Client: The target is an Rrf2 family transcriptional regulator from Desulfovibrionaceae, possibly just one domain of it: MKLSARTRYAVRILVKLGRHGTDSPLKTTSLSESSGVSVQFIEQILRPLKKAGLITSMRGAAGGHMLAQKPDSISVGDVIRIMEGHVGLTACCDKKLADDCPRKEFCTTRSVWMKASQVLENELNSISLQDIIDGKVHPLE

The starting antibody Fv, numbered sequentially along each chain, is: VH: EVQLVESGGGLMRPGGSLKLSCAASGFDFEAATMSWVRQTPEKRLEWVAYIWPVLGKIYYADTEKGRFTISRDNAKNTLYLQLSSLKIEDTAMYYCVRSDSDAGDYDYWGQGTSVTVSS VL: DIKMTQSPSSMYASLGERVTFTCKASQDIDGYLSWFQQRPGKSPKTLIYRAKYLADGVPSRFSGSGSGQDYSLTISSLEYEDMGVYFCLQGYDKSHTFGGGTKLELK

Predicted structure:
């Protein structure tokens, strides 16, 4: 699995919203400036996040974006599923697509990829945005 | 125009089961967080459950955990609440409630459907 | 569960008065608070979300404030149509909870 730039920045944007807190929303232009990417790229990321209920937006001069859910309720796995459609090494590992695999009967290694994908999914589901904000996520040694 | 129309309420005995429905129209149902809230005869409001759009993550009130099941059918723009093992204290008006990313948390309420549990 | 306490349970006010409702949480809820109005015989209607943001179509005489554990809803000048019961709700933790409500009646 290779995460898109959209997905990597989606995690960063949600963490920024979580760190900023709820006193005021963050504007799209502020997110663009602090992230070093275009407003258009930020909007491409915000759209699916809003559709998935993770962001509340306010109108007007004092408007912007906030998290709709607490950071401890949002996992990295959730964000990847929203942005990529699944968490897995191959299309055969996506539970929605597994029955559509044209080589299902001939693919003797599918169990390997399913097992590895379950471990990856479980790990990513165990990491919340709050864990990132708190500095609790460290590489294994 | 946003509409939320609940149905499926009625009179039940303790231990019975009932399935509530909420027909939604006038907004992008697939993008809304949907909730069930009930109002007891004493007029107390009690949150029951909600379900996220897209990912479908579900949260229940502790007192209802294991007896109630929230679900959504995006193809039919319908929210459901399966009530099982009904108790007298489940007697309430049951409301379907929307949360929208632009209109806010709990921003639109249906008219409710009445559930009465008595022996 | 986070307990939400509303004070007072009922109040009387005259048209044109400034009216303030309070809602206290048993712990910090970080502004995840909504206010609702329920007129007699009607379903609840949302007034305020996220402690201070006015819902669409709600008159500007309504305002919300507060932080941490202490939140308020204010009607700057009471109108006849404002009679009813006012509820708060915390959406901070996974189990959302309502306050007991404050009934507003005309003097």
């Amino acid at each position: 699995m290779k995460l898109s730039a959209r997905t990597r920045y989606a995690v960063r944007i949600l963490v920024k919203l979580g760190r900023h807190g709820t006193d005021s929303p963050l504007k799209t232009t502020s997110l663009s400036e602090s992230s070093g990417v275009s407003v258009q790229f930020i909007e491409q990321i915000l759209r699916p996040l809003k559709k998935a209920g993770l962001i509340t937006s306010m109108r007007g001069a004092a408007g912007g974006h906030m998290l709709a859910q607490k950071p401890d309720s949002i996992s990295v796995g959730d964000v990847i599923r929203i942005m990529e459609g699944h968490v897995g090494l191959t299309a055969c590992c996506d539970k929605k697509l597994a029955d559509d695999c044209p080589r299902k009967e001939f693919c003797t290694t599918r169990s390997v990829w399913m097992k590895a994908s379950q471990v990856l999914e479980n790990e990513l589901n165990s990491i919340s945005l709050q864990d990132i904000i708190d500095g609790k996520v460290h590489p294994l040694e | 125009e946003v509409q939320l129309v609940e149905s499926g309420g009625g009179l039940m005995r303790p231990g019975g089961s009932l399935k509530l429905s909420c027909a939604a129209s006038g907004f992008d149902f697939e993008a809304a967080t949907m909730s069930w809230v009930r109002q007891t005869p004493e007029k107390r409001l009690e949150w029951v459950a909600y379900i996220w759009p897209v990912l479908g993550k579900i949260y229940y009130a502790d007192t209802e955990k294991g007896r109630f099941t929230i679900s959504r059918d995006n193809a039919k723009n319908t929210l459901y609440l399966q009530l099982s093992s009904l108790k007298i204290e489940d007697t309430a008006m049951y409301y379907c409630v929307r949360s929208d990313s632009d209109a806010g948390d709990y921003d639109y309420w249906g008219q409710g459907t009445s559930v009465t549990v008595s022996s | 569960d986070i307990k939400m306490t509303q004070s007072p349970s009922s109040m009387y006010a005259s048209l044109g008065e400034r009216v303030t409702f309070t809602c206290k949480a048993s712990q910090d809820i970080d502004g995840y608070l909504s206010w609702f109005q329920q007129r007699p015989g009607k379903s609840p209607k949302t007034l305020i979300y996220r402690a201070k943001y006015l819902a669409d179509g709600v008159p500007s005489r309504f305002s919300g404030s507060g932080s941490g554990q202490d939140y308020s809803l204010t009607i700057s000048s009471l109108e006849y149509e404002d009679m009813g019961v006012y509820f708060c709700l915390q959406g901070y933790d996974k189990s959302h909870t309502f306050g007991g409500g404050t009934k507003l009646e005309l003097k």

Consultant: All structures and binding changes here are computational predictions, not measurements.

Client: What does heavy-chain D102W do?

Consultant: Predicted binding is much weaker. In the starting design, our baseline, Asp102 of CDR-H3 forms a salt bridge with target Lys50. Tryptophan removes the charge and adds a large ring, either of which could explain why the mutant has no reliable pose.

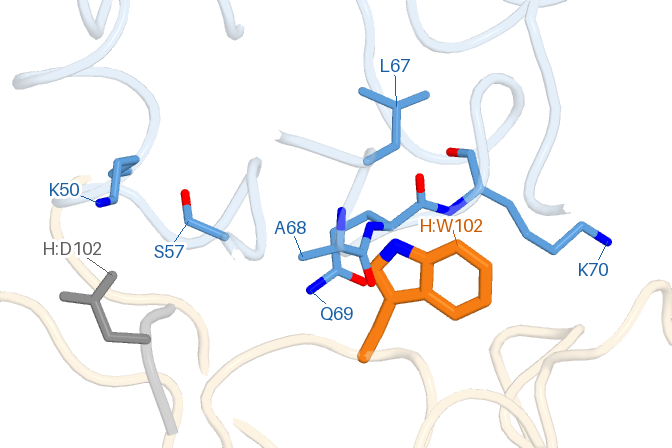
Heavy-chain D102W is overlaid on the baseline pose, with the old side chain gray, the new one orange and target residues, including Lys50 and Ser57, blue. The close-ups each come from a single predicted structure, whose polar contacts are dashed; the description keeps to bonds found in a majority of the models.

Client: And light-chain Y32Q?

Consultant: This also gives far weaker predicted binding. Tyr32 in CDR-L1 rests against target Thr22 and Lys70, and with glutamine the complex becomes uncertain. A flexible amide is probably a poor replacement for the ring's broad surface.

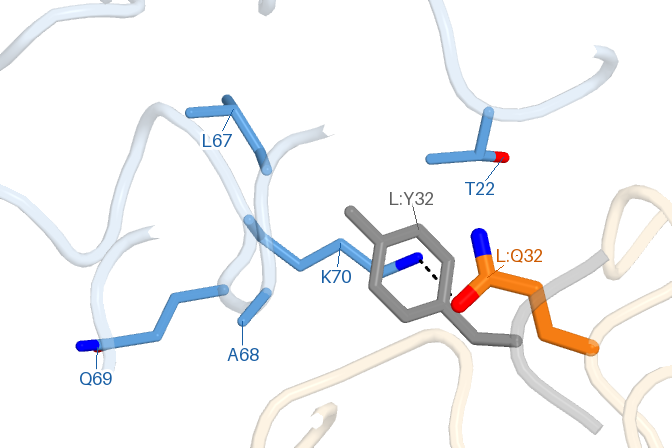
Light-chain Y32Q is shown with target Thr22, Gln69 and Lys70.

Client: What about heavy-chain T33V with P53S?

Consultant: The pair greatly weakens predicted binding. Thr33 in CDR-H1 only grazes target Gln69, while Pro53 in CDR-H2 sits against target Ala52 and Gly53. No dependable pose emerges. Losing proline's rigidity may matter, but neither substitution is tested alone.

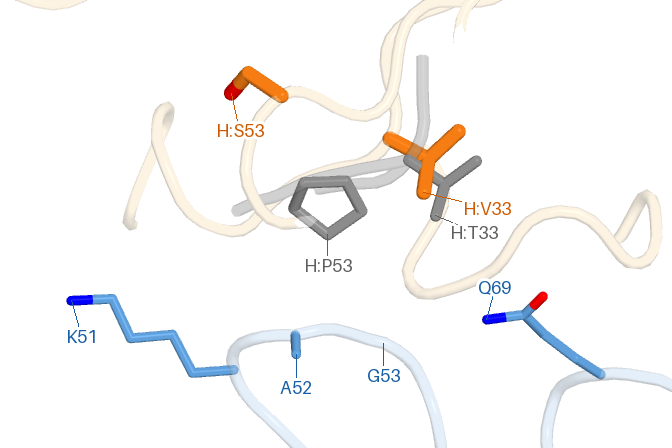
Heavy-chain T33V and P53S appear beside target Ala52, Gly53 and Gln69.

Client: How does light-chain D30L fare?

Consultant: Predicted binding is about the same, and the baseline stays. Asp30 in CDR-L1 hydrogen-bonds to target Thr22 through both backbone and side chain. Leucine keeps the backbone bond and substitutes packing for the other, apparently an even trade. Light-chain Tyr49 also gains contact with target Met58, while light-chain Tyr53 loses target Met66.

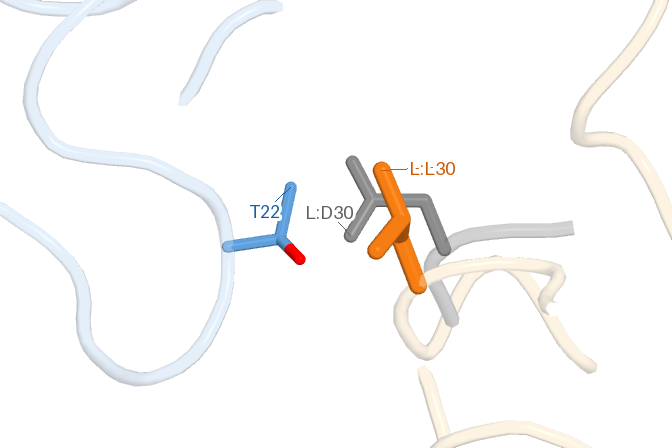
Light-chain D30L is drawn with target Thr22.

Client: What happens with heavy-chain S101N?

Consultant: Binding is predicted to be much weaker. Ser101 in CDR-H3 nestles against target Lys50 and makes a backbone-to-backbone hydrogen bond with Ser57, on a target strand. The mutant cannot be placed with confidence, suggesting that so close an approach leaves little room for asparagine.

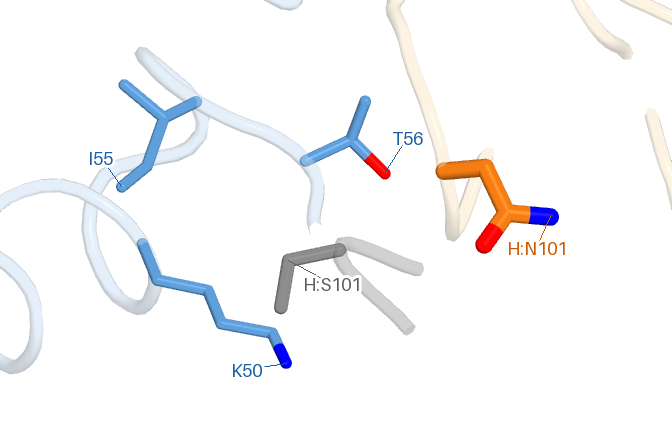
Heavy-chain S101N is shown near target Lys50, Ile55 and Thr56.

Client: And heavy-chain K57Y together with light-chain D56N?

Consultant: Far weaker predicted binding results, with no trustworthy pose. Heavy-chain Lys57 in CDR-H2 forms a salt bridge with target Asp78 and hydrogen-bonds to the target's Ser73 backbone. Light-chain Asp56 merely brushes target Arg59. The lost positive charge is the likelier cause, though this mutant cannot separate the two.

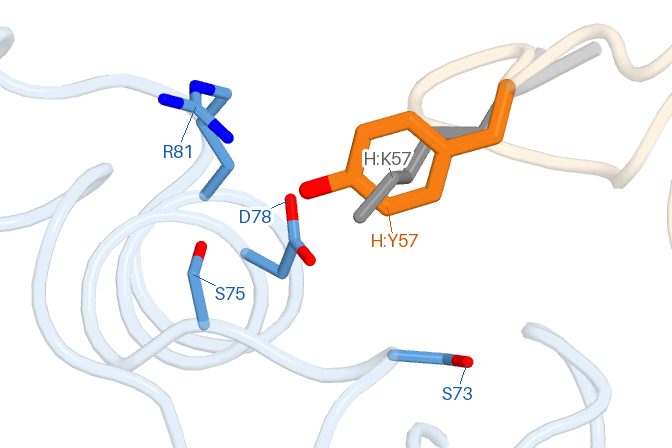
Heavy-chain K57Y is overlaid on the baseline pose near target Ser73, Asp78 and Arg81.

Client: What does light-chain R50K do?

Consultant: It leaves predicted binding essentially unchanged, so it is not kept. Arg50 in CDR-L2 hydrogen-bonds to the backbone of target Leu67 and Ala68, whereas lysine lies against target Met66. Light-chain Tyr32 gains packing and a hydrogen bond with target Gln69, and light-chain Asp30 loses its side-chain bond to target Thr22. These shifts seem to cancel.

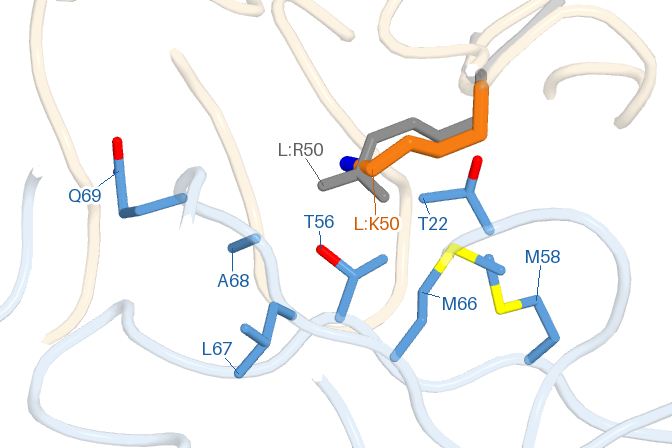
Light-chain R50K appears with target Met66, Leu67 and Ala68.

Client: What about heavy-chain D102Y with light-chain Y32G?

Consultant: Predicted binding is much weaker, and the pose is unresolved. The substitutions remove the charge that pairs with target Lys50 and the ring that meets target Thr22 and Lys70. Both positions have already proved sensitive, so either could be responsible.

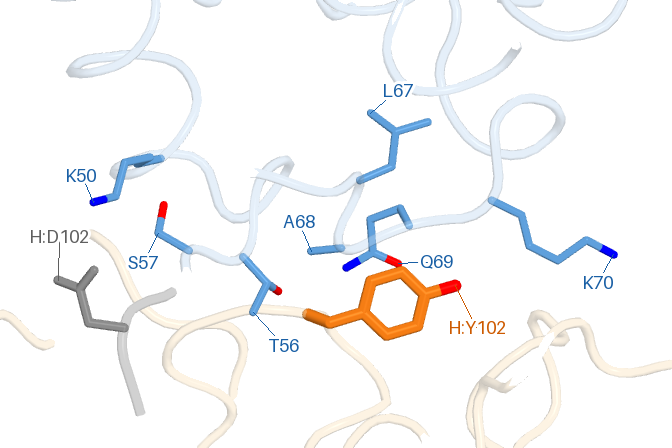
Heavy-chain D102Y is overlaid on the baseline pose beside target Lys50 and Ser57.

Client: How about heavy-chain D28R and A31M?

Consultant: Together they make predicted binding far weaker. In CDR-H1, Asp28 forms a salt bridge with target Lys51, and Ala31 touches the same lysine. Arginine finds no lasting contact, and methionine only skims target Lys50 and Lys51. Heavy-chain Pro53 and Ser101 also lose their packing on this stretch, despite new contacts with target Ala68 and Gln69. Charge repulsion, added bulk or both may push the antibody off the lysine-bearing helix.

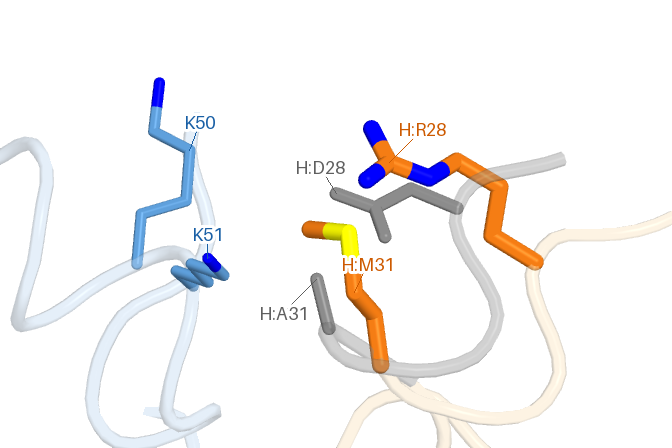
Heavy-chain D28R and A31M are drawn with target Lys50 and Lys51.

Client: And heavy-chain A31S with W52Q?

Consultant: The prediction is much weaker binding, without a credible pose. Ala31 contacts target Lys51, and Trp52 in CDR-H2 covers target Leu54, Gln69 and Ser73. Both replacements are more polar, so lost nonpolar packing is a plausible cause, though each one's share is unknown.

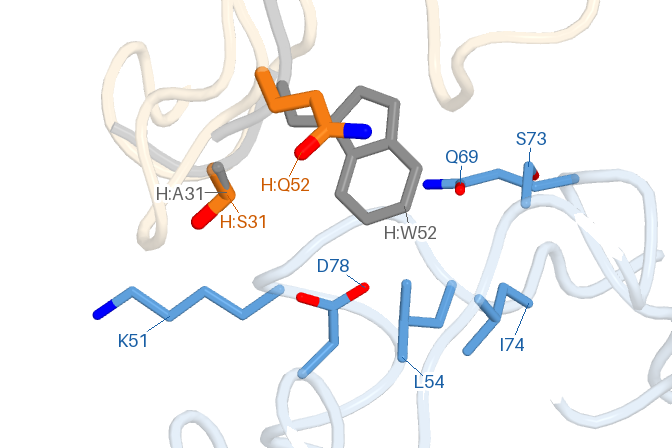
Heavy-chain A31S and W52Q are shown with target Lys51, Leu54, Gln69 and Ser73.

Client: What comes of heavy-chain L55Y?

Consultant: Predicted binding becomes far weaker. Leu55 in CDR-H2 fits against Asp78, Arg81 and Ile82 on a target helix. The mutant has no convincing placement, perhaps because the longer, rigid tyrosine cannot occupy the space that suits leucine.

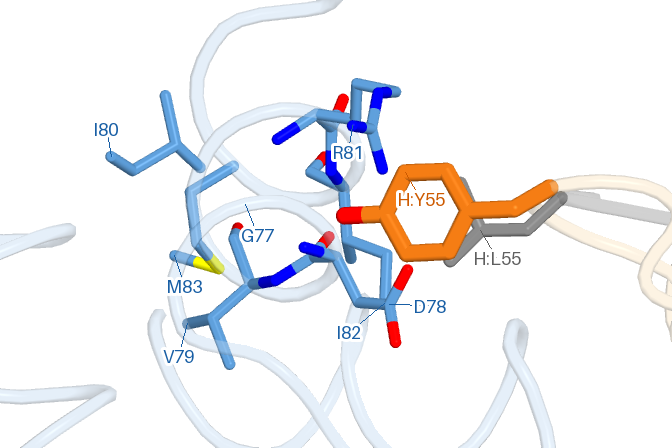
Heavy-chain L55Y is overlaid on the baseline pose by target Asp78, Arg81 and Ile82.

Client: What about light-chain G31N with Y32F?

Consultant: Predicted binding is stronger, and this mutant becomes the baseline. Gly31 has no steady contact, but Asn31 hydrogen-bonds to the backbone of target Thr22. Phe32 keeps an aromatic ring against target Lys70 and trades Thr22 for Gln69. Light-chain Asp30 adds packing against target Thr22, while light-chain Tyr53 loses target Met66. The tyrosine hydroxyl looks dispensable, but the gain belongs to the pair.

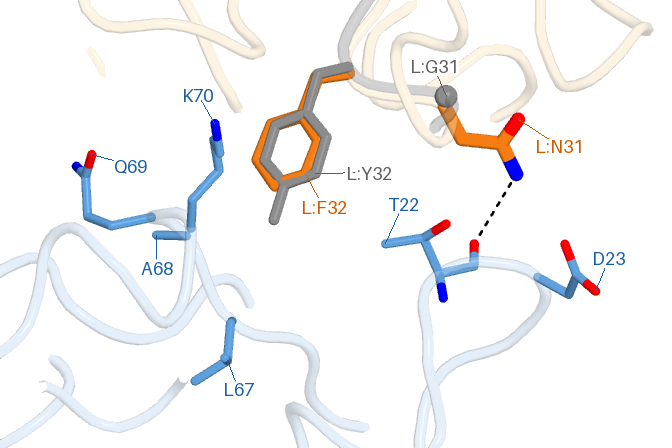
Light-chain G31N and Y32F appear with target Thr22, Gln69 and Lys70.

Client: And heavy-chain L55R with light-chain R50L?

Consultant: Against the new baseline, predicted binding is much weaker and the pose is in doubt. Arginine at heavy-chain 55 would bring a long, charged side chain to a patch that includes target Arg81 and Ile82. Leucine at light-chain 50 cannot supply arginine's hydrogen bonds to the target backbone. Since lysine is tolerated without those bonds, their loss alone seems an insufficient explanation.

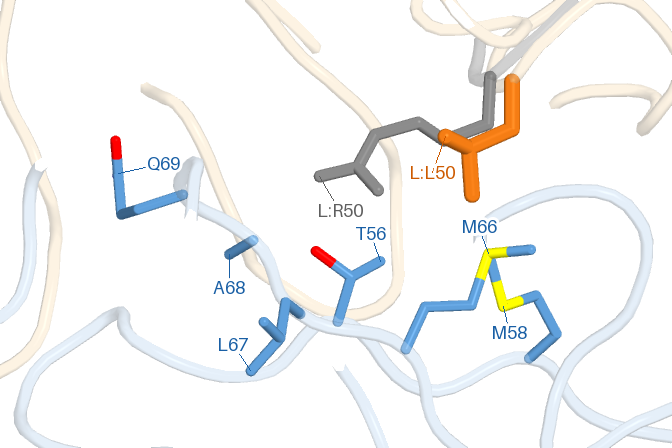
Light-chain R50L is overlaid on the baseline pose near target Met66, Leu67 and Ala68.

Client: What does heavy-chain D105P do?

Consultant: It gives stronger predicted binding and joins the baseline. Asp105 in CDR-H3 hardly reaches target Thr56, and proline makes no persistent target contact, so the contacts do not explain the gain. Proline might stiffen the loop in a useful shape, but that is conjecture.

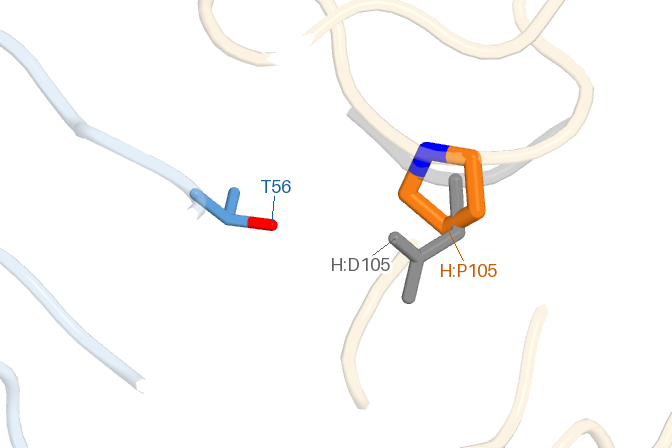
Heavy-chain D105P is shown with target Thr56.

Client: How do heavy-chain E30D and W52M fare?

Consultant: Predicted binding is stronger, and both are carried forward. Position 30 in CDR-H1 only grazes target Lys51 with either acid. Trp52 lies against target Leu54 and Gln69 in the baseline, while Met52 meets Gly53 and Gln69. Light-chain Tyr49 gains contact with target Thr56, and heavy-chain Lys57 loses its bond to the target's Ser73 backbone. Flexible, nonpolar methionine may let the interface settle better, though its effect is not isolated.

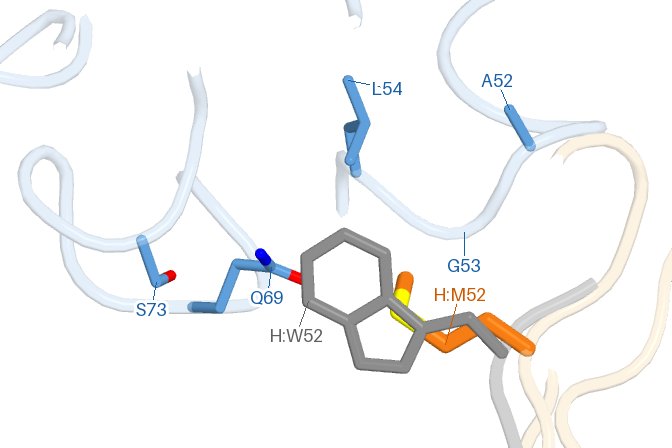
Heavy-chain W52M is drawn with target Gly53, Leu54 and Gln69.

Client: Which design is best overall?

Consultant: That last mutant, which carries heavy-chain E30D, W52M and D105P and light-chain G31N and Y32F. Its predicted binding is far stronger than the starting design's, and its modelled interface is confident. The sequence is: VH: EVQLVESGGGLMRPGGSLKLSCAASGFDFDAATMSWVRQTPEKRLEWVAYIMPVLGKIYYADTEKGRFTISRDNAKNTLYLQLSSLKIEDTAMYYCVRSDSDAGPYDYWGQGTSVTVSS VL: DIKMTQSPSSMYASLGERVTFTCKASQDIDNFLSWFQQRPGKSPKTLIYRAKYLADGVPSRFSGSGSGQDYSLTISSLEYEDMGVYFCLQGYDKSHTFGGGTKLELK

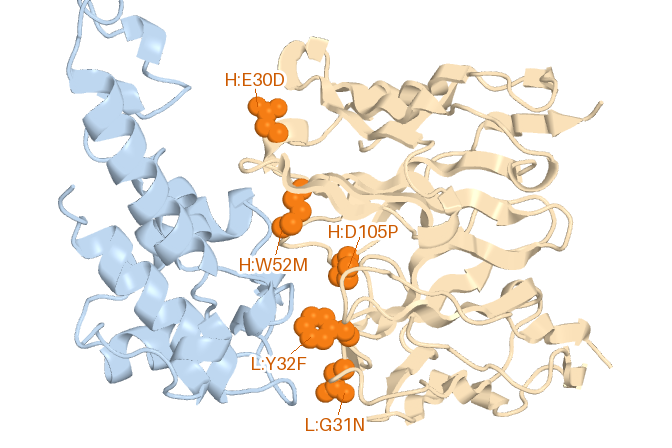
The whole final complex shows the target in pale blue, the antibody in pale orange and the side chains that differ from the start as orange spheres.

Client: So what does this target want from a binder?

Consultant: The predictions favor complementary charges: heavy-chain Asp102 and Asp28 facing target Lys50 and Lys51, and heavy-chain Lys57 facing target Asp78. They favor a small serine at heavy-chain 101, which in the final design hydrogen-bonds to the backbone of target Lys50, Ile55 and Ser57. Compact nonpolar residues suit the target helices, with heavy-chain Ala31, Pro53 and Val54 around Lys51 and Ala52, and heavy-chain Leu55 against Ile82. Heavy-chain 52 appears to need nonpolar surface near target Gln69, without requiring a ring. Proline is favored at heavy-chain 105, for reasons that remain unclear.

On the light chain, the predictions favor an aromatic ring at 32, near target Gln69 and Lys70, alongside an asparagine at 31 that bonds to the target's Thr22 backbone. Position 30 accepts aspartate or leucine, and 50 accepts arginine or lysine.

They argue against removing or reversing the paired charges, enlarging heavy-chain 55 or 101, and giving up the ring at light-chain 32. The evidence is clearest for heavy-chain 55, 101 and 102 and light-chain 32, where single substitutions are enough to weaken predicted binding greatly.